# A nanobody against the response regulator PleD

A leucine on a helix of PleD, a bacterial response regulator with a diguanylate cyclase domain, meets several nanobody side chains at once. A strand lies to one side of it and a loop to the other. The structures and binding effects described here, however believable, are computed and not measured.

Target: MIDVDRFKEINDRYGHVAGDAVLASTSQCLQLQVRSYDRLYRYGGEEFLLCMPNTGIDAALEIAERLRIAVAAQQIRSGDSDPHLQITASFGIAALDGERPVEESIDRVDKAMYQAKTAGRNRVEVIT

Starting nanobody: QVQLVETGGGLVQAGGSLRLSCVASGGSISNYVVGWFRQAPGKERDFVAGIGPTGGSTYYQDSVKGRFTISRDNAKNTVYLQMNSLKPEDTAVYYCKAVEATYGRELYGDEVWGRGTLVTVSS

Here is the predicted structure of the unmutated complex.
Amino acid sequence: MIDVDRFKEINDRYGHVAGDAVLASTSQCLQLQVRSYDRLYRYGGEEFLLCMPNTGIDAALEIAERLRIAVAAQQIRSGDSDPHLQITASFGIAALDGERPVEESIDRVDKAMYQAKTAGRNRVEVIT
Amino acid sequence: QVQLVETGGGLVQAGGSLRLSCVASGGSISNYVVGWFRQAPGKERDFVAGIGPTGGSTYYQDSVKGRFTISRDNAKNTVYLQMNSLKPEDTAVYYCKAVEATYGRELYGDEVWGRGTLVTVSS
């Protein structure tokens, strides 16, 4: 689970057009970085879900850390002469259990993401 | 059906500059997010720089920030990588990647790679 940090503040400070630019740019940044067999989804307004098949937790952490750095390195242009926006995202990771409903894995990944947000945002957390 | 061809690689001395071009054919890349990746001998392919469909968003790996500039000219169906202040550690095969930008709930589009262009930086 991937959630754009402080997205409400971006909309409040810079307007809805800037918020849309942040989401579009972050989506495109993630799409470029994921592997061809990964599946990226828009899960909510500012949330993305990344499914990484045949990927162990250690590899998932490495991939998520690369994505976190790439999101933070974005320079997002909202207008012709406007300053570039820079944002971060928080990441929650959980392993999929093929024997159980996917909703239970989503609940664990949401808990991991809540830990990332309470630990200061712009970080990756795991629930095993 | 988009196909990508990289050009502009070659041998250059440390401190020099090169400009790589990623020329697309078989379709427009104006709806694609495009990136440069590189693979040094014996290493995995690493991300270098990326640019959004309109050119309004860019991002760079820390090791190239301030030295490399990604840009695009959608009228020429081409993406560029200007590489300045080149170092021996920049030696690699450079690949262009394009992914069709998608909107909605599924954010997975068709992905295309170029064949690569060799950049060698000598001391």

Numbering is sequential along each chain, not by an antibody scheme. The leucine is target L32. Substitutions are always in the nanobody, and the residues they contact are the target's. Each variant is compared with the template, the best design so far.

## G35→E + Y59→H

G35 grazes L32, while Y59 in CDR2 rests against C29, L32, A73 and Q74. The calculation strongly disfavors the variant. The nanobody shifts to another pose, with E35 hydrogen-bonding to the backbone of H16 and V17, and H59 lying against H16. A carboxylate may be hard to accommodate beside L32.

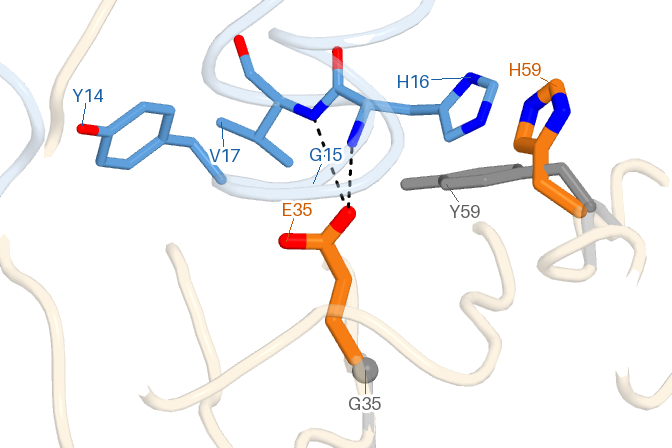
Y59→H + G35→E near target H16 and V17, with the old binder laid onto the new pose; old side chains are gray, new ones orange and target residues blue. Dashes in these pictures mark polar contacts in a single prediction; only those that persist from model to model count as bonds in the text.

## G56→R + Y108→N

G56 forms a backbone hydrogen bond with R77, and Y108 leans on R39. This pair is favored by the calculation and becomes the template. R56 keeps the bond and adds packing against R77. N108 stays against R39 and hydrogen-bonds to the L40 backbone. Either gain could be responsible.

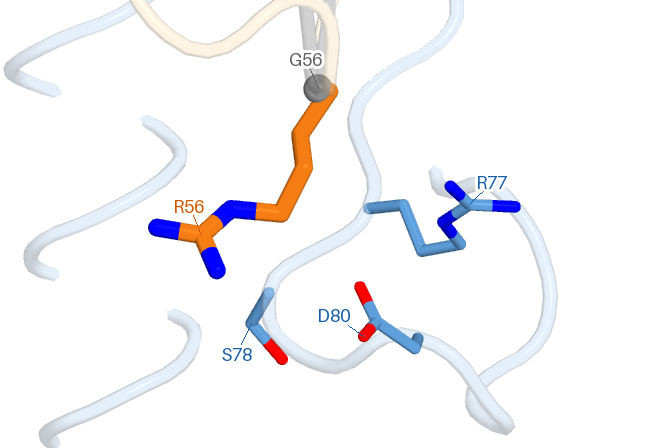
G56→R with target R77, S78 and D80.

## V33→Q + L107→G

V33 touches Q28 and L32. L107 in CDR3 nestles among Q31, L40, Y41, R42 and F48 and pairs its backbone with L40. The variant is disfavored. Nanobody Q33 adds a hydrogen bond to Q31, but G107 scarcely meets the target, and the backbone bond from nanobody R105 to R42 disappears. The leucine probably anchors this stretch of CDR3.

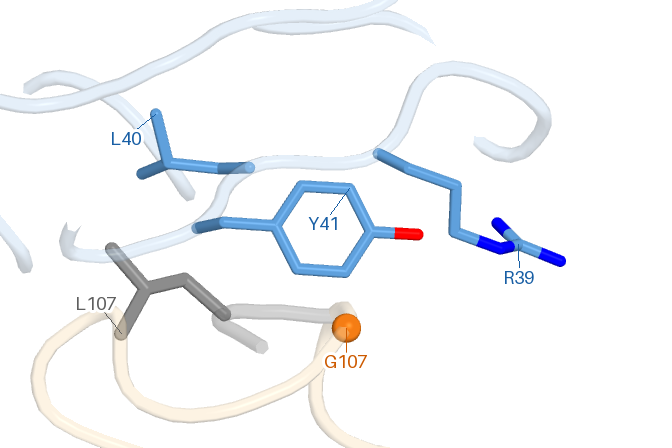
L107→G with target R39, L40 and Y41, the old binder laid onto the new pose.

## P53→N + T58→H

P53 sits against Q28, and T58 pairs its backbone with Q75. The calculation favors the variant, and both substitutions are carried forward. N53 hydrogen-bonds to Q28 through side chain and backbone, where proline has no donor to offer. H58 keeps its backbone bond and also packs against Q75. Both plausibly improve the fit of CDR2.

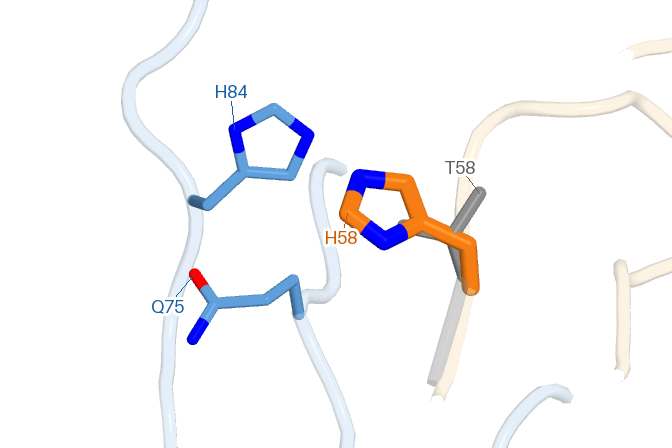
T58→H with target Q75 and H84.

## Y59→V + Y103→D + R105→Y

Y59 now contacts C29, A73 and Q74, Y103 only brushes Q28, and R105 makes its backbone bond with R42. Favored by the calculation, this variant becomes the template. V59 fits against A70, A73 and Q74, while D103 has no lasting contact. Y105 retains the backbone bond and lies against Y41 and R42. Extra packing and one less positive charge beside R42 may help, though no substitution is tested alone.

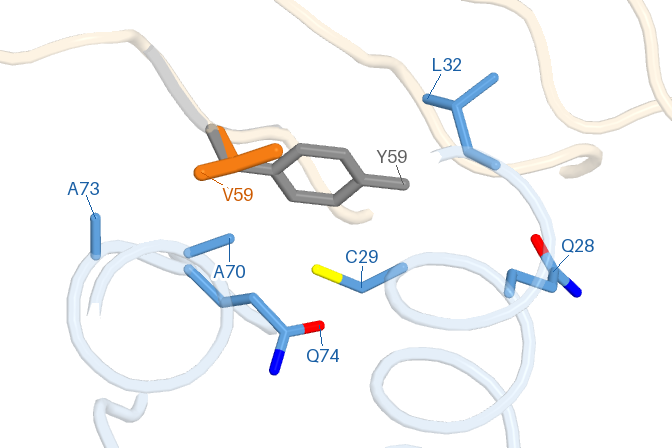
Y59→V with target C29, L32, A70, A73 and Q74.

## G50→F + Y105→M

G50 has only a glancing contact with L32, and Y105 covers Y41 and R42. The calculation disfavors the pair. F50 reaches C29 and L32, but nanobody V33 loses L32 and N53 no longer packs against Q28, which suggests crowding. M105 keeps only the backbone bond.

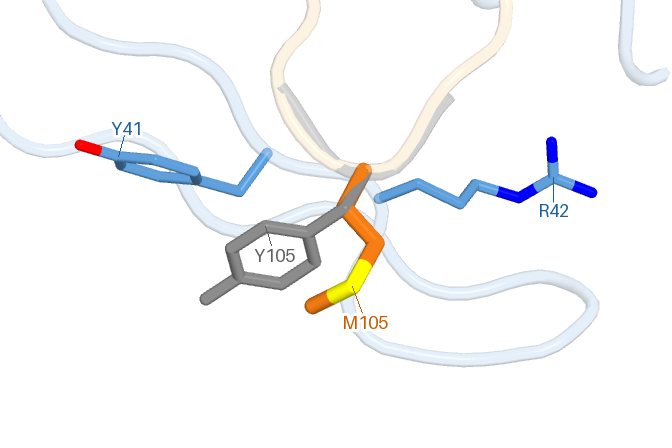
Y105→M with target Y41 and R42.

## G50→D + S57→I + L107→R

G50 lies at the edge of L32, S57 hydrogen-bonds to S25 and touches I76, and L107 fills its niche beside F48. The variant is strongly disfavored, and no reliable pose emerges. Placing charges near L32 and F48 could be costly, as could losing the serine hydroxyl.

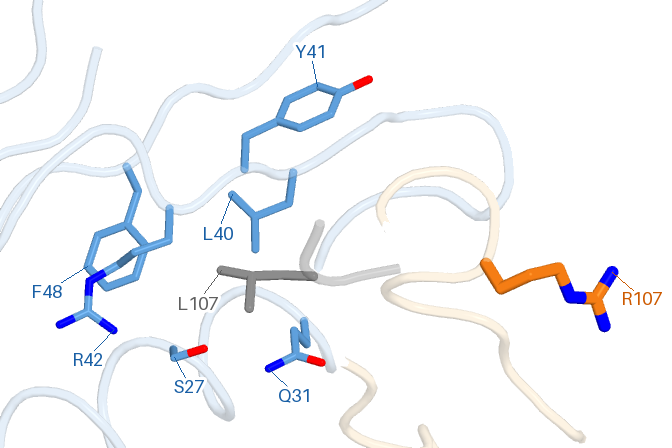
L107→R with target Q31, L40, Y41, R42 and F48, the variant laid onto the earlier design's pose.

## A101→N + L107→S

A101 rests on Q28, and L107 spans Q31 and the target strand. This combination is disfavored by the calculation. N101 gains a hydrogen bond to Q31, but S107 only skims the surface, and nanobody Y105 and E106 both lose Y41. As with glycine, a small residue at 107 appears to loosen its neighbors.

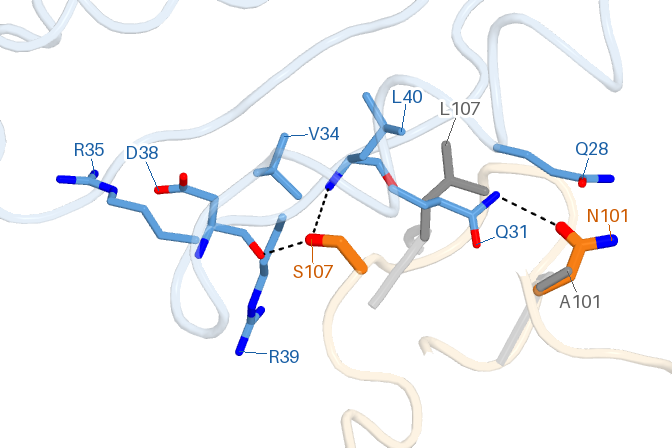
L107→S + A101→N with target Q28, Q31, R39 and L40, the old binder laid onto the new pose.

## E100→F + Y105→H

E100 makes little contact beyond a brush with Q31, while Y105 lies over Y41 and R42. The calculation shows no real preference, so the template stays. F100 is equally peripheral. H105 keeps Y41 and the backbone pairing, and adds a hydrogen bond to the R42 backbone. This smaller ring seems an adequate substitute.

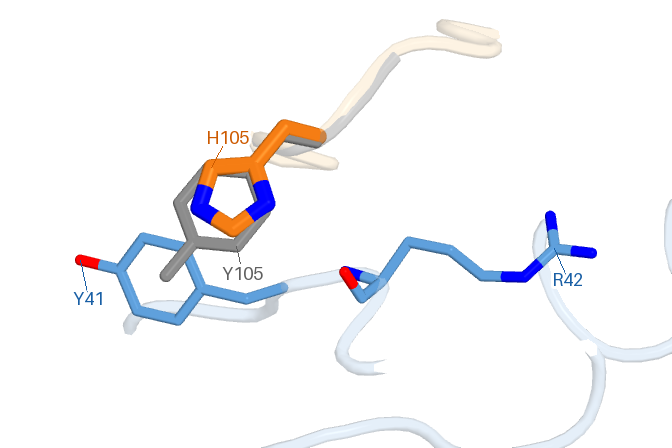
Y105→H with target Y41 and R42.

## G35→N + R56→H + S57→L

G35 sits close to L32, and S57 contacts S25 and I76. In the current template, R56 supplements its R77 contacts with a hydrogen bond to the S78 backbone and a salt bridge to D80. The variant is heavily disfavored and has no dependable pose. Enlarging G35, weakening the salt bridge and removing the hydroxyl are all possible causes.

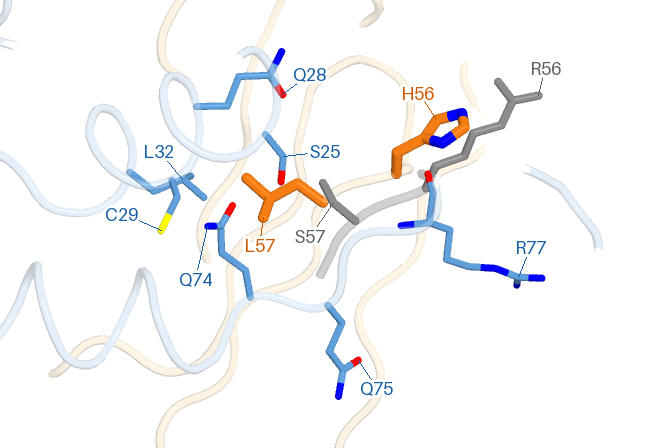
S57→L + R56→H with target S25, Q75 and R77.

## G35→R + Y105→F

G35 is barely in reach of L32, and Y105 engages Y41 and R42. The calculation strongly disfavors this variant, whose placement is uncertain. Phenylalanine removes only a hydroxyl, so suspicion falls on R35. Glutamate, asparagine and arginine at 35 all accompany large predicted losses, perhaps for lack of room.

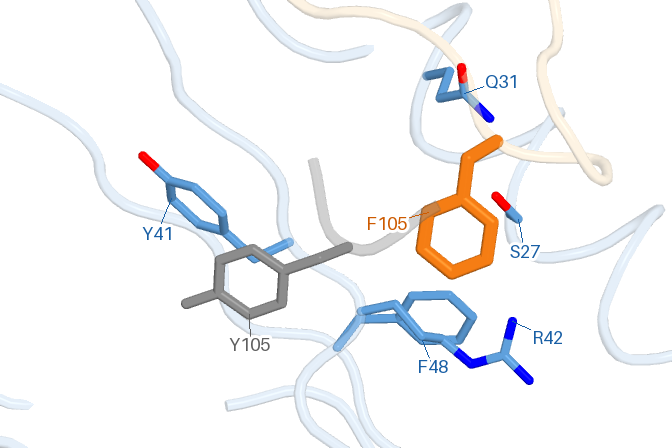
Y105→F with target Y41, R42 and F48, the variant laid onto the earlier design's pose.

## E100→S + A101→V

E100 grazes Q31, and A101 touches Q28. The pair is neither favored nor disfavored, and is not retained. S100 and V101 reproduce those contacts. Nanobody N53 loses its packing on Q28 and T102 a backbone bond to Q31, at no evident cost.

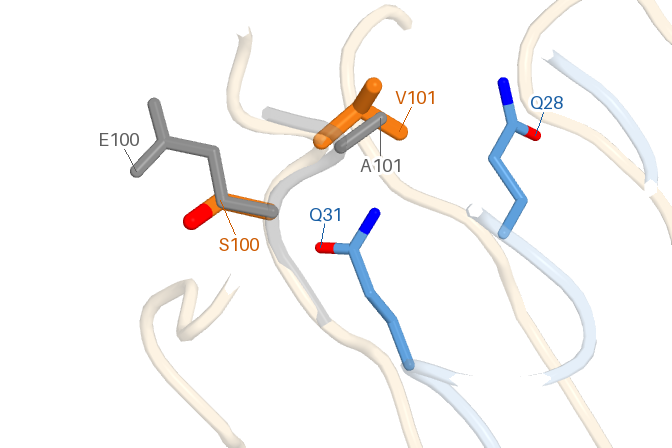
A101→V + E100→S with target Q28 and Q31.

## V33→Y + K97→V

V33 contacts Q28 and L32, while K97 lies along L32 and hydrogen-bonds to its backbone. The variant is sharply disfavored by the calculation. Y33 extends to C29, but nanobody N53 loses its packing and hydrogen bonds to Q28. V97 still touches L32 but cannot replace the lysine's bond. Crowding by the ring and loss of the amine may both matter.

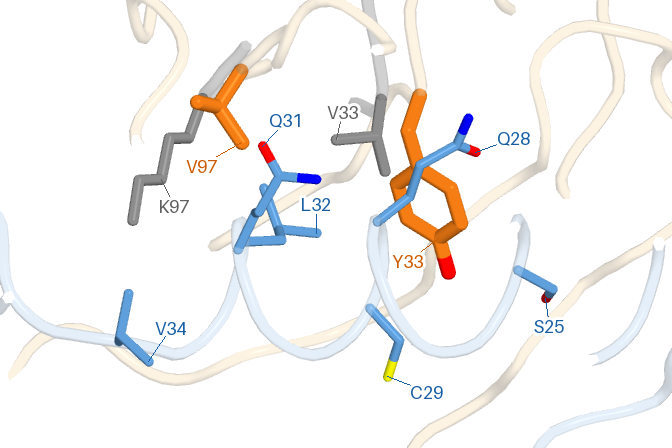
V33→Y + K97→V with target Q28, C29 and L32.

## G52→L + T102→L

G52 just reaches Q28, and T102 bonds to Q31 through both side chain and backbone. The calculation is indifferent, and the template stands. L52 gains packing against Q28, C29 and Q74, while L102 keeps only the backbone bond. Nanobody N53 and R56 each lose a hydrogen bond, so gains and losses may cancel.

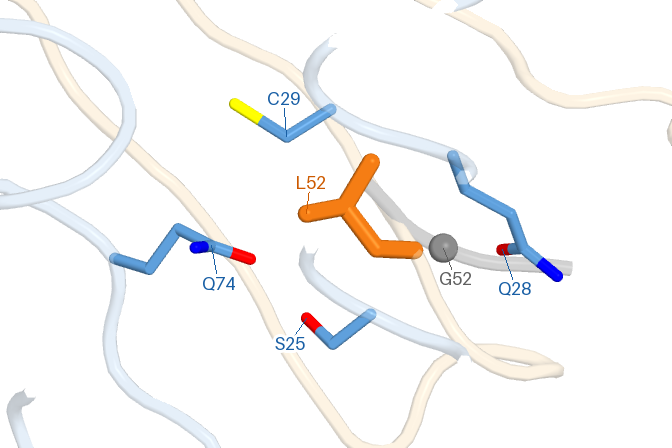
G52→L with target Q28, C29 and Q74.

## G52→S + E106→L

G52 lies at the fringe of Q28, and E106 rests against Y41. The predicted result is essentially unchanged, leaving the template in place. S52 remains marginal, and L106 takes over the Y41 contact, which suggests that charge is dispensable there.

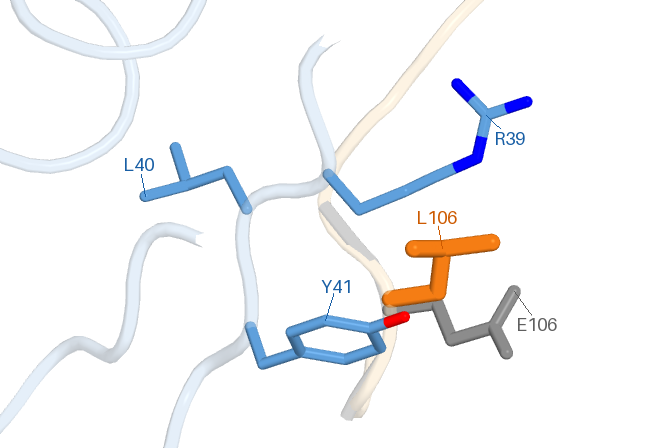
E106→L with target R39, L40 and Y41.

## What this site asks of a binder

The best design carries P53→N + G56→R + T58→H + Y59→V + Y103→D + R105→Y + Y108→N. The calculation strongly favors it over the start and models its interface with confidence.

Final nanobody: QVQLVETGGGLVQAGGSLRLSCVASGGSISNYVVGWFRQAPGKERDFVAGIGNTGRSHVYQDSVKGRFTISRDNAKNTVYLQMNSLKPEDTAVYYCKAVEATDGYELNGDEVWGRGTLVTVSS

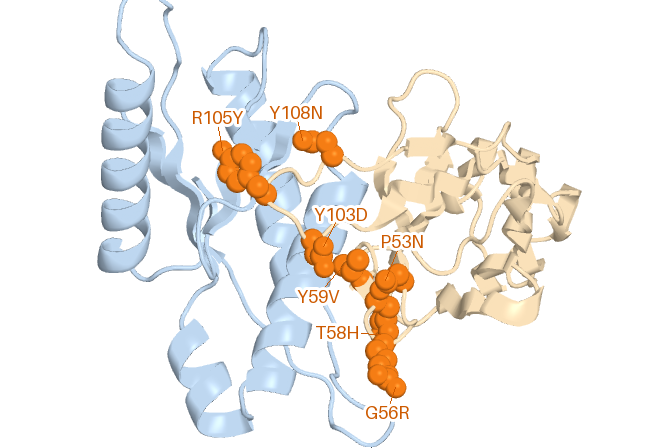
The final complex, with the target pale blue, the nanobody pale orange and side chains that differ from the start as orange spheres.

Around target L32, the predictions favor retaining nanobody V33, F37, K97 and V99, with glycine at 35 and 50. Along the target strand, they favor a hydrophobic leucine at 107, flanked by a polar ring at 105 and asparagine at 108, with backbone bonds to L40 and R42.

In CDR2, they favor hydrogen-bonding residues at 53 and 57 for target Q28 and S25, arginine at 56 toward D80, histidine at 58 against Q75, and a compact valine at 59. Positions 52, 100 and 106 appear tolerant.

The changes to avoid are larger side chains at 33, 35 or 50, a small or charged residue at 107, and loss of the polar groups at 57 or 97. Each of these is an inference from substitutions made in combination.